The surface that the binder covered on the target, a DUF2116 family Zn-ribbon domain-containing protein from Crocinitomicaceae, ran from a helix bearing charged and hydrophobic side chains to the exposed edge of a strand. All structures and outcomes here come from a prediction model, and real binding may differ.

Target sequence: MKAVICENCKEEFKGRSNKKFCSSSCKNQFHNQRNKEKNALFTALNRQLQRNYSVLNQTFDIYRSSPVKLEILEKQGFSTDYHTHNFNAPDGSRYVMIYDLGYKHAFDNQVQIVQMEVELN

Starting binder sequence: GSKELMKKLKDIVDEAAKELGLDPKDVSVPVYVKDKDGKLVPFDGEKASFVVFVLDNVNVTMKSALKLYLKVNKKIQEAIQEYLNQ

The two are predicted to dock like this:
Amino acid sequence: MKAVICENCKEEFKGRSNKKFCSSSCKNQFHNQRNKEKNALFTALNRQLQRNYSVLNQTFDIYRSSPVKLEILEKQGFSTDYHTHNFNAPDGSRYVMIYDLGYKHAFDNQVQIVQMEVELN
Amino acid sequence: GSKELMKKLKDIVDEAAKELGLDPKDVSVPVYVKDKDGKLVPFDGEKASFVVFVLDNVNVTMKSALKLYLKVNKKIQEAIQEYLNQ
């Protein structure tokens, strides 16, 4: 067995000289990344959407729908430039959605986070 | 050109909206590009290396809006990529 560099994580491991990955996880990660590069047009979009979703989810876990200053989200990497869709409710409220999480603007540069409660069947 | 792309995107969204029982007049698909400074500006038909689209829904339920996005997002991305690769 030889010292080989994993093409995904760049760490040294012992294996045959033709082995490219140290684990199935690294192999899957490498191929998933390669597929993203073939769709490079939307790579930056997908990364920012994932970041935005994570920030909304973490913030919602703490504050639920209580108003939160947008600046707090932006310091964690949130960008209002990226979302999946808009939803305009009949009562005039406009929601900016990222999959099943979203927010609406409130006064004083705050946002209120919402989560869709209904299962998609 | 860009007029051809925007018509294709509208057709994709209109067909999916009808399948979900939504009025096509209540949905649209604005497209934006990111300039060199990272600022989003409306798509104007110039060739771009980075494109963002958004589904804009009015008078629909939150559930229907998500269902519409999930139904069309890949088709829209493929149509935009095909246009930009020509």

This 86-residue minibinder paired its third strand with the target's edge strand at N86 and N88, while its second helix reached from target F87 to F42. Each step made several changes to the binder, always starting from the current lead, the best design so far.

The first step was F50D/L55I/V58K. Loop residue F50 had rested on target L45 and Y82; in the third strand, L55 had paired with the backbone of target N86, and V58 had touched target N88. Predicted binding was far weaker, with no reliable pose. A charge on that hydrophobic patch was a plausible cause.

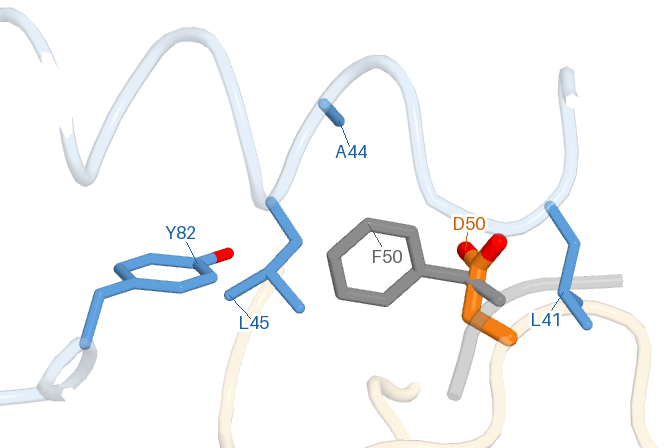
F50D on the earlier pose near target L45 and Y82, with the old side chain gray, the new one orange and target residues blue. Each close-up shows one of several predicted models, with close polar atoms joined by dashes; a bond that most other predictions lack is treated as absent in the text.

N59E/K67R/Q81M changed a loop residue backbone-bonded to target N88 and two helix residues that grazed the target, K67 at L120 and Q81 at K38 and L41. The variant was a much poorer predicted binder. It could not be placed with confidence, and the old contacts did not reveal why.

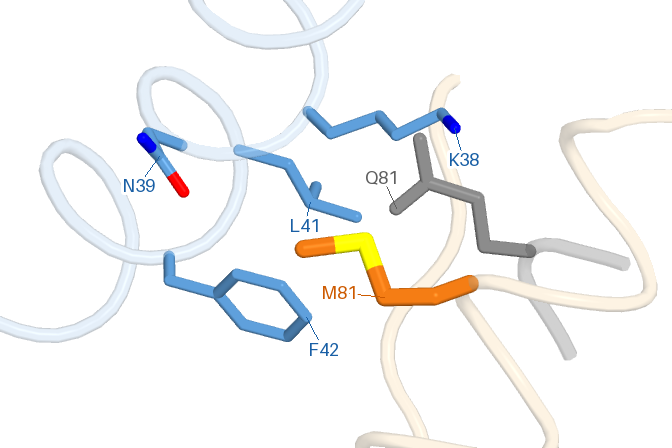
Q81M near target K38, L41 and F42.

In F50K/V51L/N57H/I80Y, F50 was replaced along with V51, which brushed the target helix; N57, which hydrogen-bonded to target N86 and N88; and I80, which lay against target F42. The design fell far behind in the prediction and lacked a dependable pose. Charge at position 50 was again suspect, as was crowding at 80.

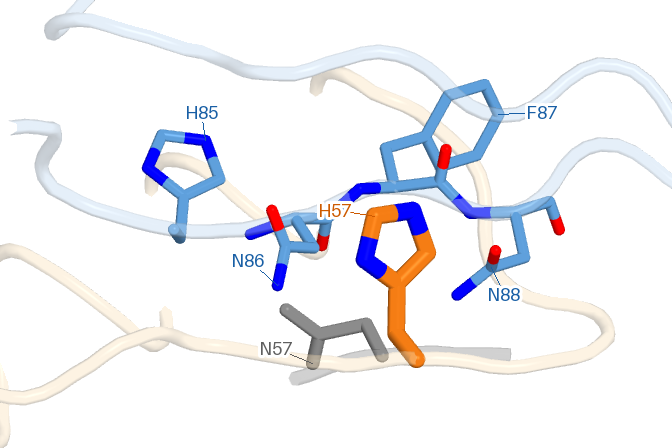
N57H on the earlier pose beside target N86 and N88.

L40A/D56P/I80V/Q81Y involved L40, in the second strand against target D81, and D56, which hydrogen-bonded to target N86 and formed a salt bridge with target R94, as well as I80 and Q81 by the target helix. It underperformed badly in silico, without a credible complex. Proline lacks an amide hydrogen and may have distorted the pairing strand.

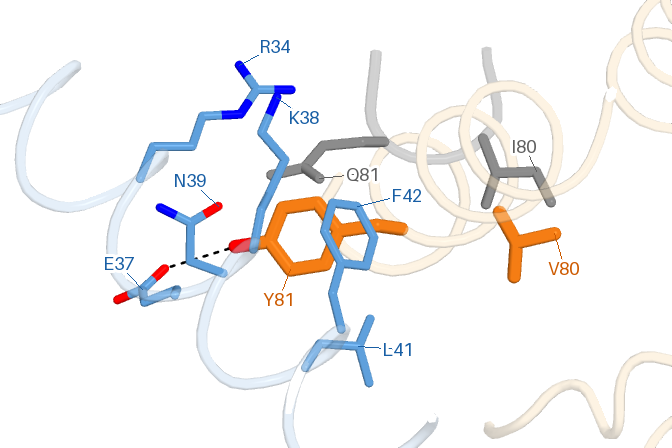
Q81Y and I80V near target K38, L41 and F42.

N57V/V58K/N59G altered the end of that strand, where N57 and N59 bonded to the target backbone and V58 touched target N88. Predicted binding was far stronger, and this became the current lead. The backbone pairing persisted and K58 still touched target N88, although the old side-chain bond from N57 to target N86 was gone. New contacts did not explain the gain; perhaps valine's preference for strands and glycine's flexibility suited the local backbone.

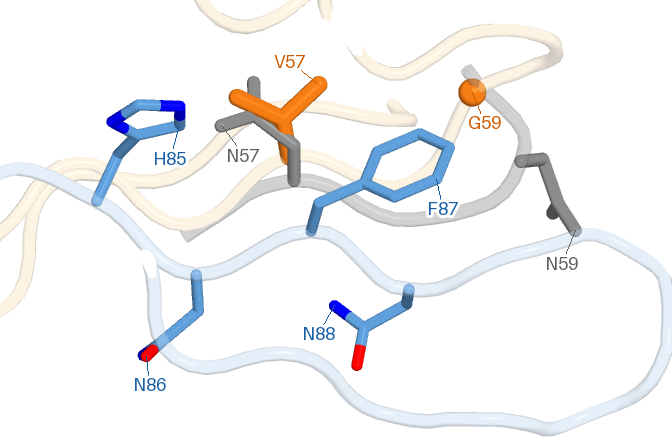
N57V and N59G along target H85 to N88.

Next came V54T/T61W. Strand residue V54 had packed against target H83 and H85, and loop residue T61 had skimmed target F87. The prediction was essentially unchanged, so the lead stayed. T54 hydrogen-bonded to target H83 and the T84 backbone but left H85, apparently an even trade, while W61 remained peripheral.

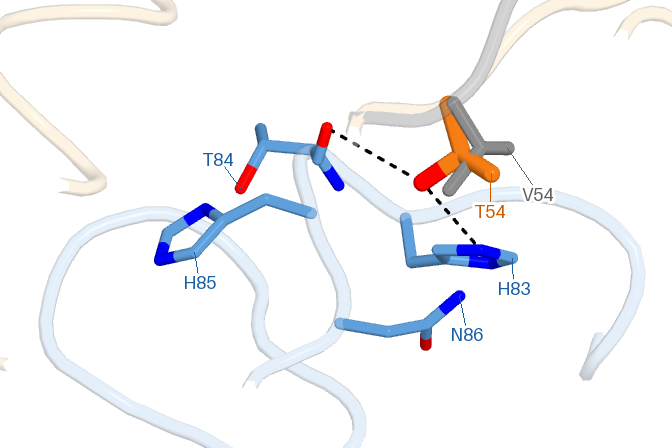
V54T beside target H83, T84 and H85.

D56S/A65P/Y69T/I80L replaced D56, then bonded to target N88 and R94, and three helix residues: A65 on target F87, Y69 on target T84 and Y99, and I80 on target F42. The variant was greatly inferior by the score and had no trustworthy pose. Proline may have broken the helix, and threonine could hardly fill the tyrosine's space.

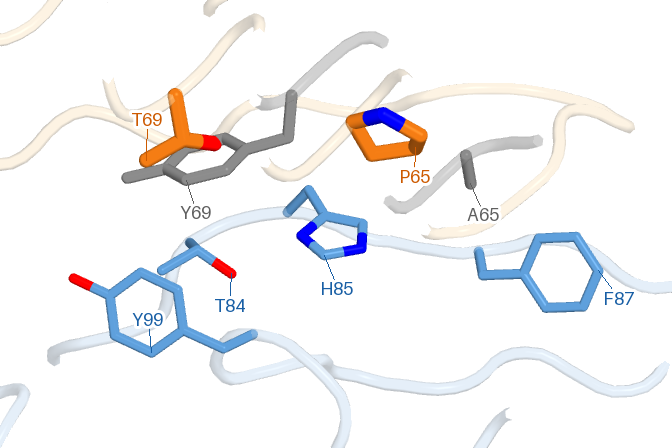
Y69T and A65P near target T84, F87 and Y99.

Y69H/Q81Y changed that same tyrosine together with Q81, which by now packed against target K38 and F42 and hydrogen-bonded to N39. It came out behind in the prediction. H69 kept target T84 but lost Y99, while Y81 shifted toward target R34, E37 and L41, bonding to E37. Those additions seemingly failed to offset the lost aromatic contacts.

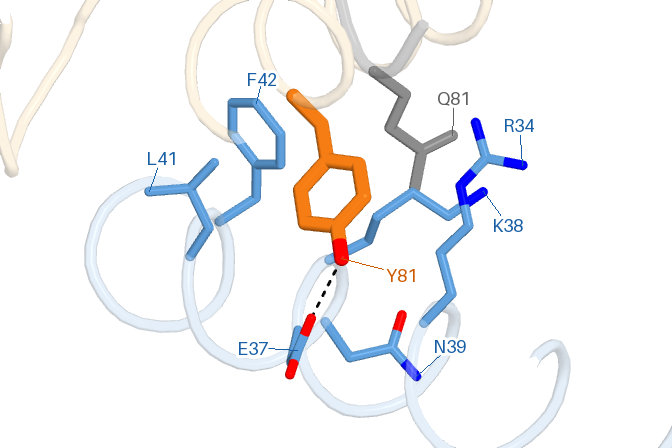
Q81Y among target R34, E37, K38 and L41.

Q77E/Q81V addressed two helix glutamines lying on target F42, the second also touching target K38 and N39. The result was a better predicted binder and became the current lead. E77 added a hydrogen bond to target N46, and V81 retained target K38 and F42. Elsewhere, binder K63 gained a salt bridge to target E119, while D56 lost its bridge to target R94. An acid and a compact hydrophobic group probably suited this basic, partly nonpolar helix.

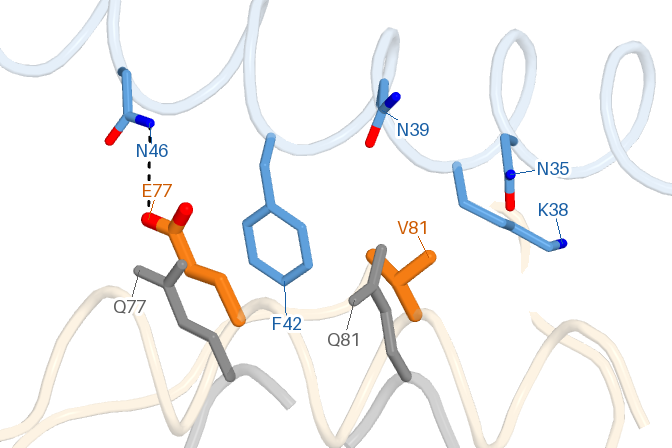
Q81V and Q77E near target K38, F42 and N46.

Y69H/N85D revisited the tyrosine on target T84 and Y99 and replaced N85, a helix residue hydrogen-bonded to target N35. Predicted binding was much weaker, and the binder's placement became uncertain. The drop exceeded that of the earlier Y69H variant, so the aspartate may have contributed.

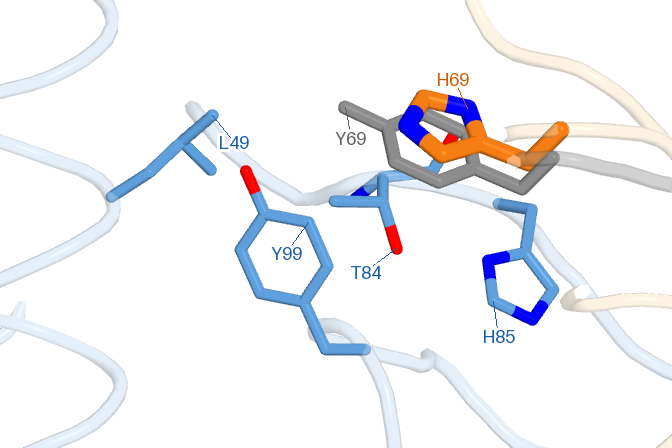
Y69H near target T84, H85 and Y99.

L66R/E77K replaced a leucine nestled among target H85, Y99, D100 and M116, and the glutamate at target F42 and N46. The design heavily underperformed in silico, with no convincing pose. Arginine was probably hard to bury there, and lysine may have been repelled by the basic target helix.

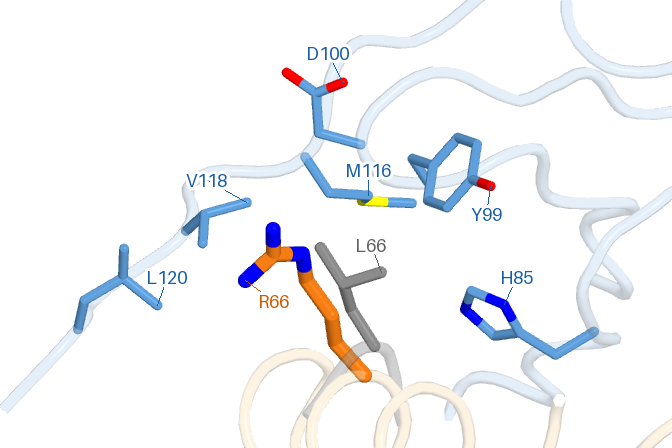
L66R among target H85, Y99, D100 and M116.

In F53Y/K58D/K63M, the old residues had touched target F42, N88 and E119, respectively, the last through a salt bridge. The variant came out level in the prediction and was not kept. Y53 made no lasting contact, D58 hydrogen-bonded to target N88, and M63 packed against target M116 and V118. Position 58 thus appeared to tolerate either charge.

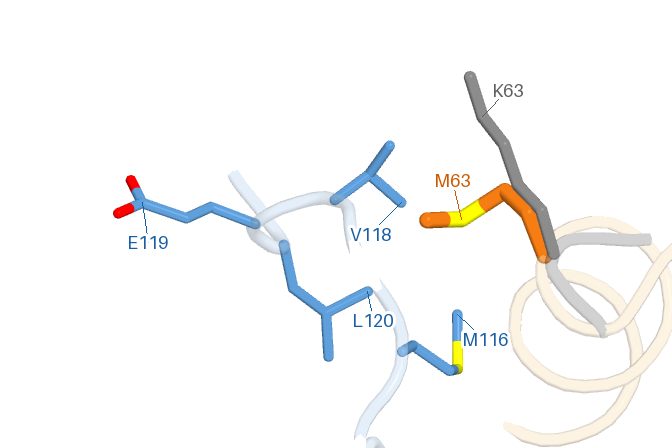
K63M near target M116, V118 and E119.

K74M/I80V/L84V lay along the second helix, where K74 grazed target N46, I80 rested on target F42, and L84 packed against target K38 and bonded through its backbone to R34. It was a far poorer predicted binder. None of the new residues held a consistent contact, and binder V52 and V54 lost their packing on target Y82 and H85. The shorter valines probably could not reach the target helix.

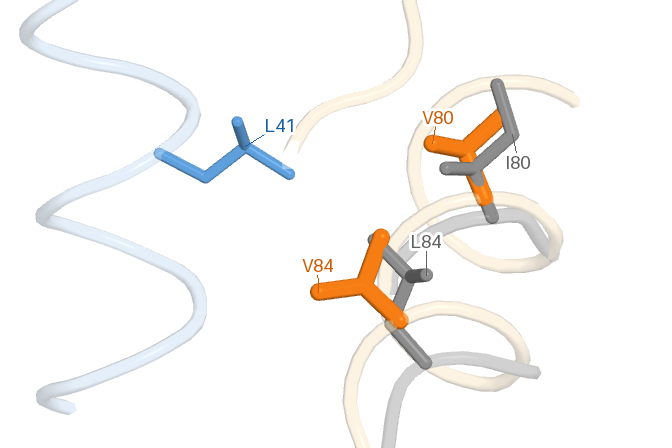
L84V and I80V near target L41, with the old binder laid onto the new pose.

V52M/K74E/E78D/E82D combined a strand change over target L45 and Y82 with three helix changes: K74 had only brushed target N46, and E78 and E82 had no stable partners. The design was superior by the score and became the current lead. M52 kept the valine's partners, E74 grazed target K38, D78 formed salt bridges with target R34 and K38, and D82 formed one with R34. Charge complementarity probably helped, with the shorter acids perhaps better placed, though no change was tested alone.

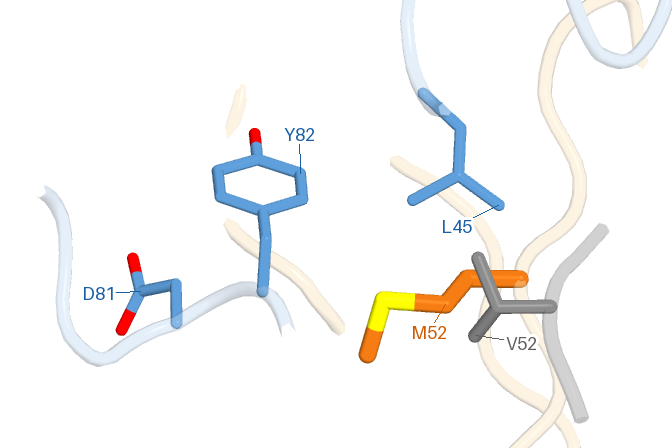
V52M against target L45 and Y82.

M62K/E74W replaced a helix methionine enclosed by target F87, Y95, M97, V114 and M116, and the glutamate at the fringe of target K38. Predicted binding was far weaker, and no pose could be trusted. Burying a charge in this hydrophobic pocket was the likeliest cause.

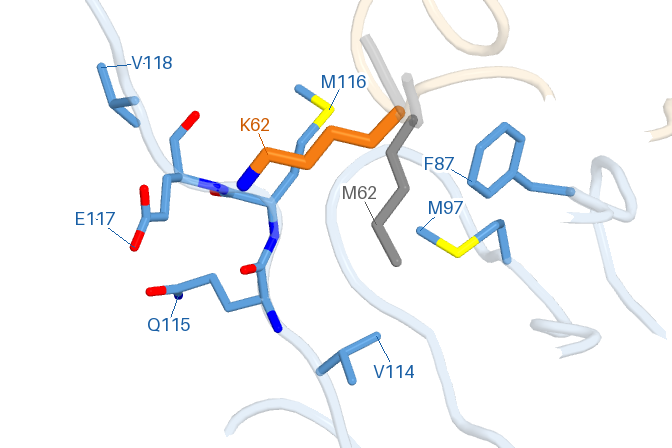
M62K on the earlier pose among target F87, M97, V114 and M116.

A48V/F50L/F53L/Y69D changed A48 and F53, in slight contact with target L41 and with target H83 and T84, respectively, as well as F50 on target L45 and Y82 and Y69 on target T84 and Y99. It finished far behind in the prediction, without a reliable complex. Removing several aromatic rings at once may have weakened both the interface and the binder's fold.

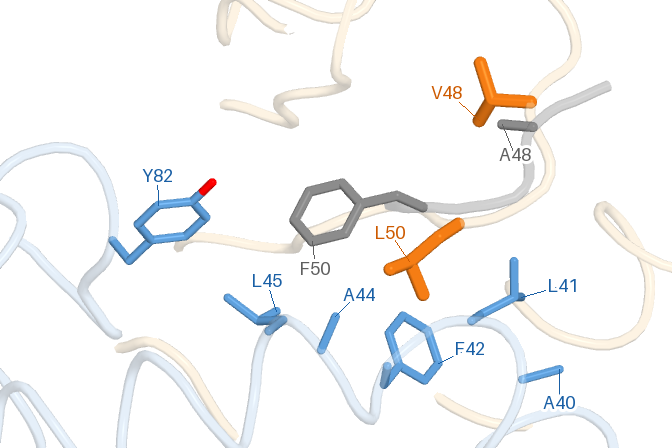
F50L and A48V on the earlier pose near target L41, L45 and Y82.

S49N/M62S/Y69F involved a loop serine skimming target A40 and L41, the pocket methionine, and the tyrosine on target T84 and Y99. The variant was inferior by the score. N49 and F69 kept the old contacts, whereas S62 retained only target F87 and M116, and binder L66 lost target M116. An underfilled pocket was the probable reason.

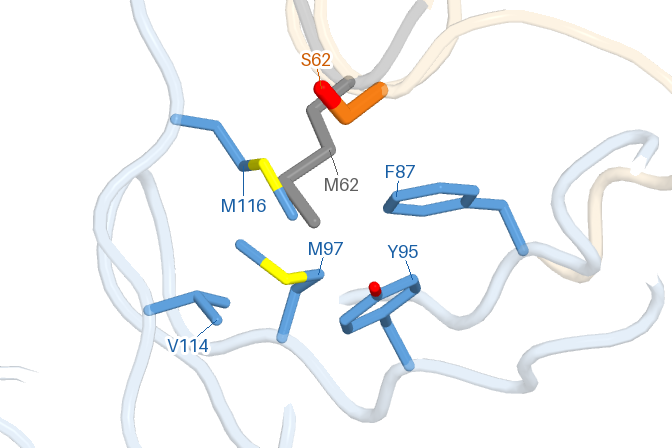
M62S among target F87, Y95, M97, V114 and M116.

The best design therefore carried N57V/V58K/N59G, Q77E/Q81V and V52M/K74E/E78D/E82D. It was a far better predicted binder than the start, with a confidently modelled interface.

Final binder sequence: GSKELMKKLKDIVDEAAKELGLDPKDVSVPVYVKDKDGKLVPFDGEKASFVMFVLDVKGVTMKSALKLYLKVNEKIEDAIVDYLNQ

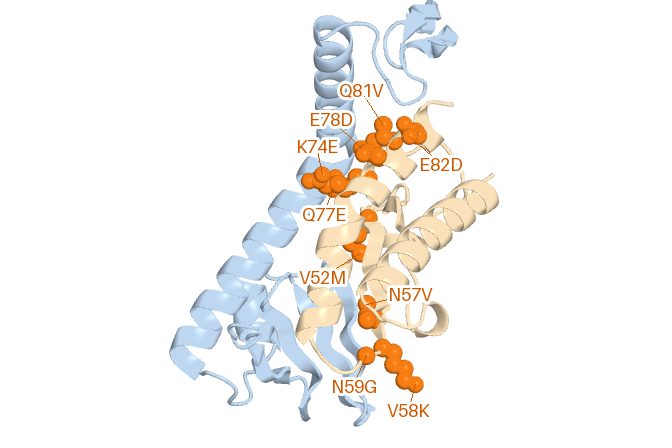
The final complex, with the target pale blue, the binder pale orange and the changed side chains as orange spheres.

Because changes came in groups, the preferences at individual positions remained inferences. The predictions favored a binder strand at positions 55 to 59 paired with the target backbone from T84 to N88, ending in valine at 57 and glycine at 59. They favored hydrophobic packing by binder M62 in the target's F87/M97/M116 pocket, L66 and Y69 around target Y99, and F50 and M52 on target L45 and Y82. Along the target helix, they favored binder I80, V81 and L84 against the stretch from K38 to F42, with acids at binder positions 77, 78 and 82 facing target R34 and K38. The features to avoid, judging by the poorer predicted binders, were charges at binder positions 50, 62 and 66, smaller side chains at 62, 69, 80 and 84, positive charge at 77, and proline within the pairing strand or the second helix.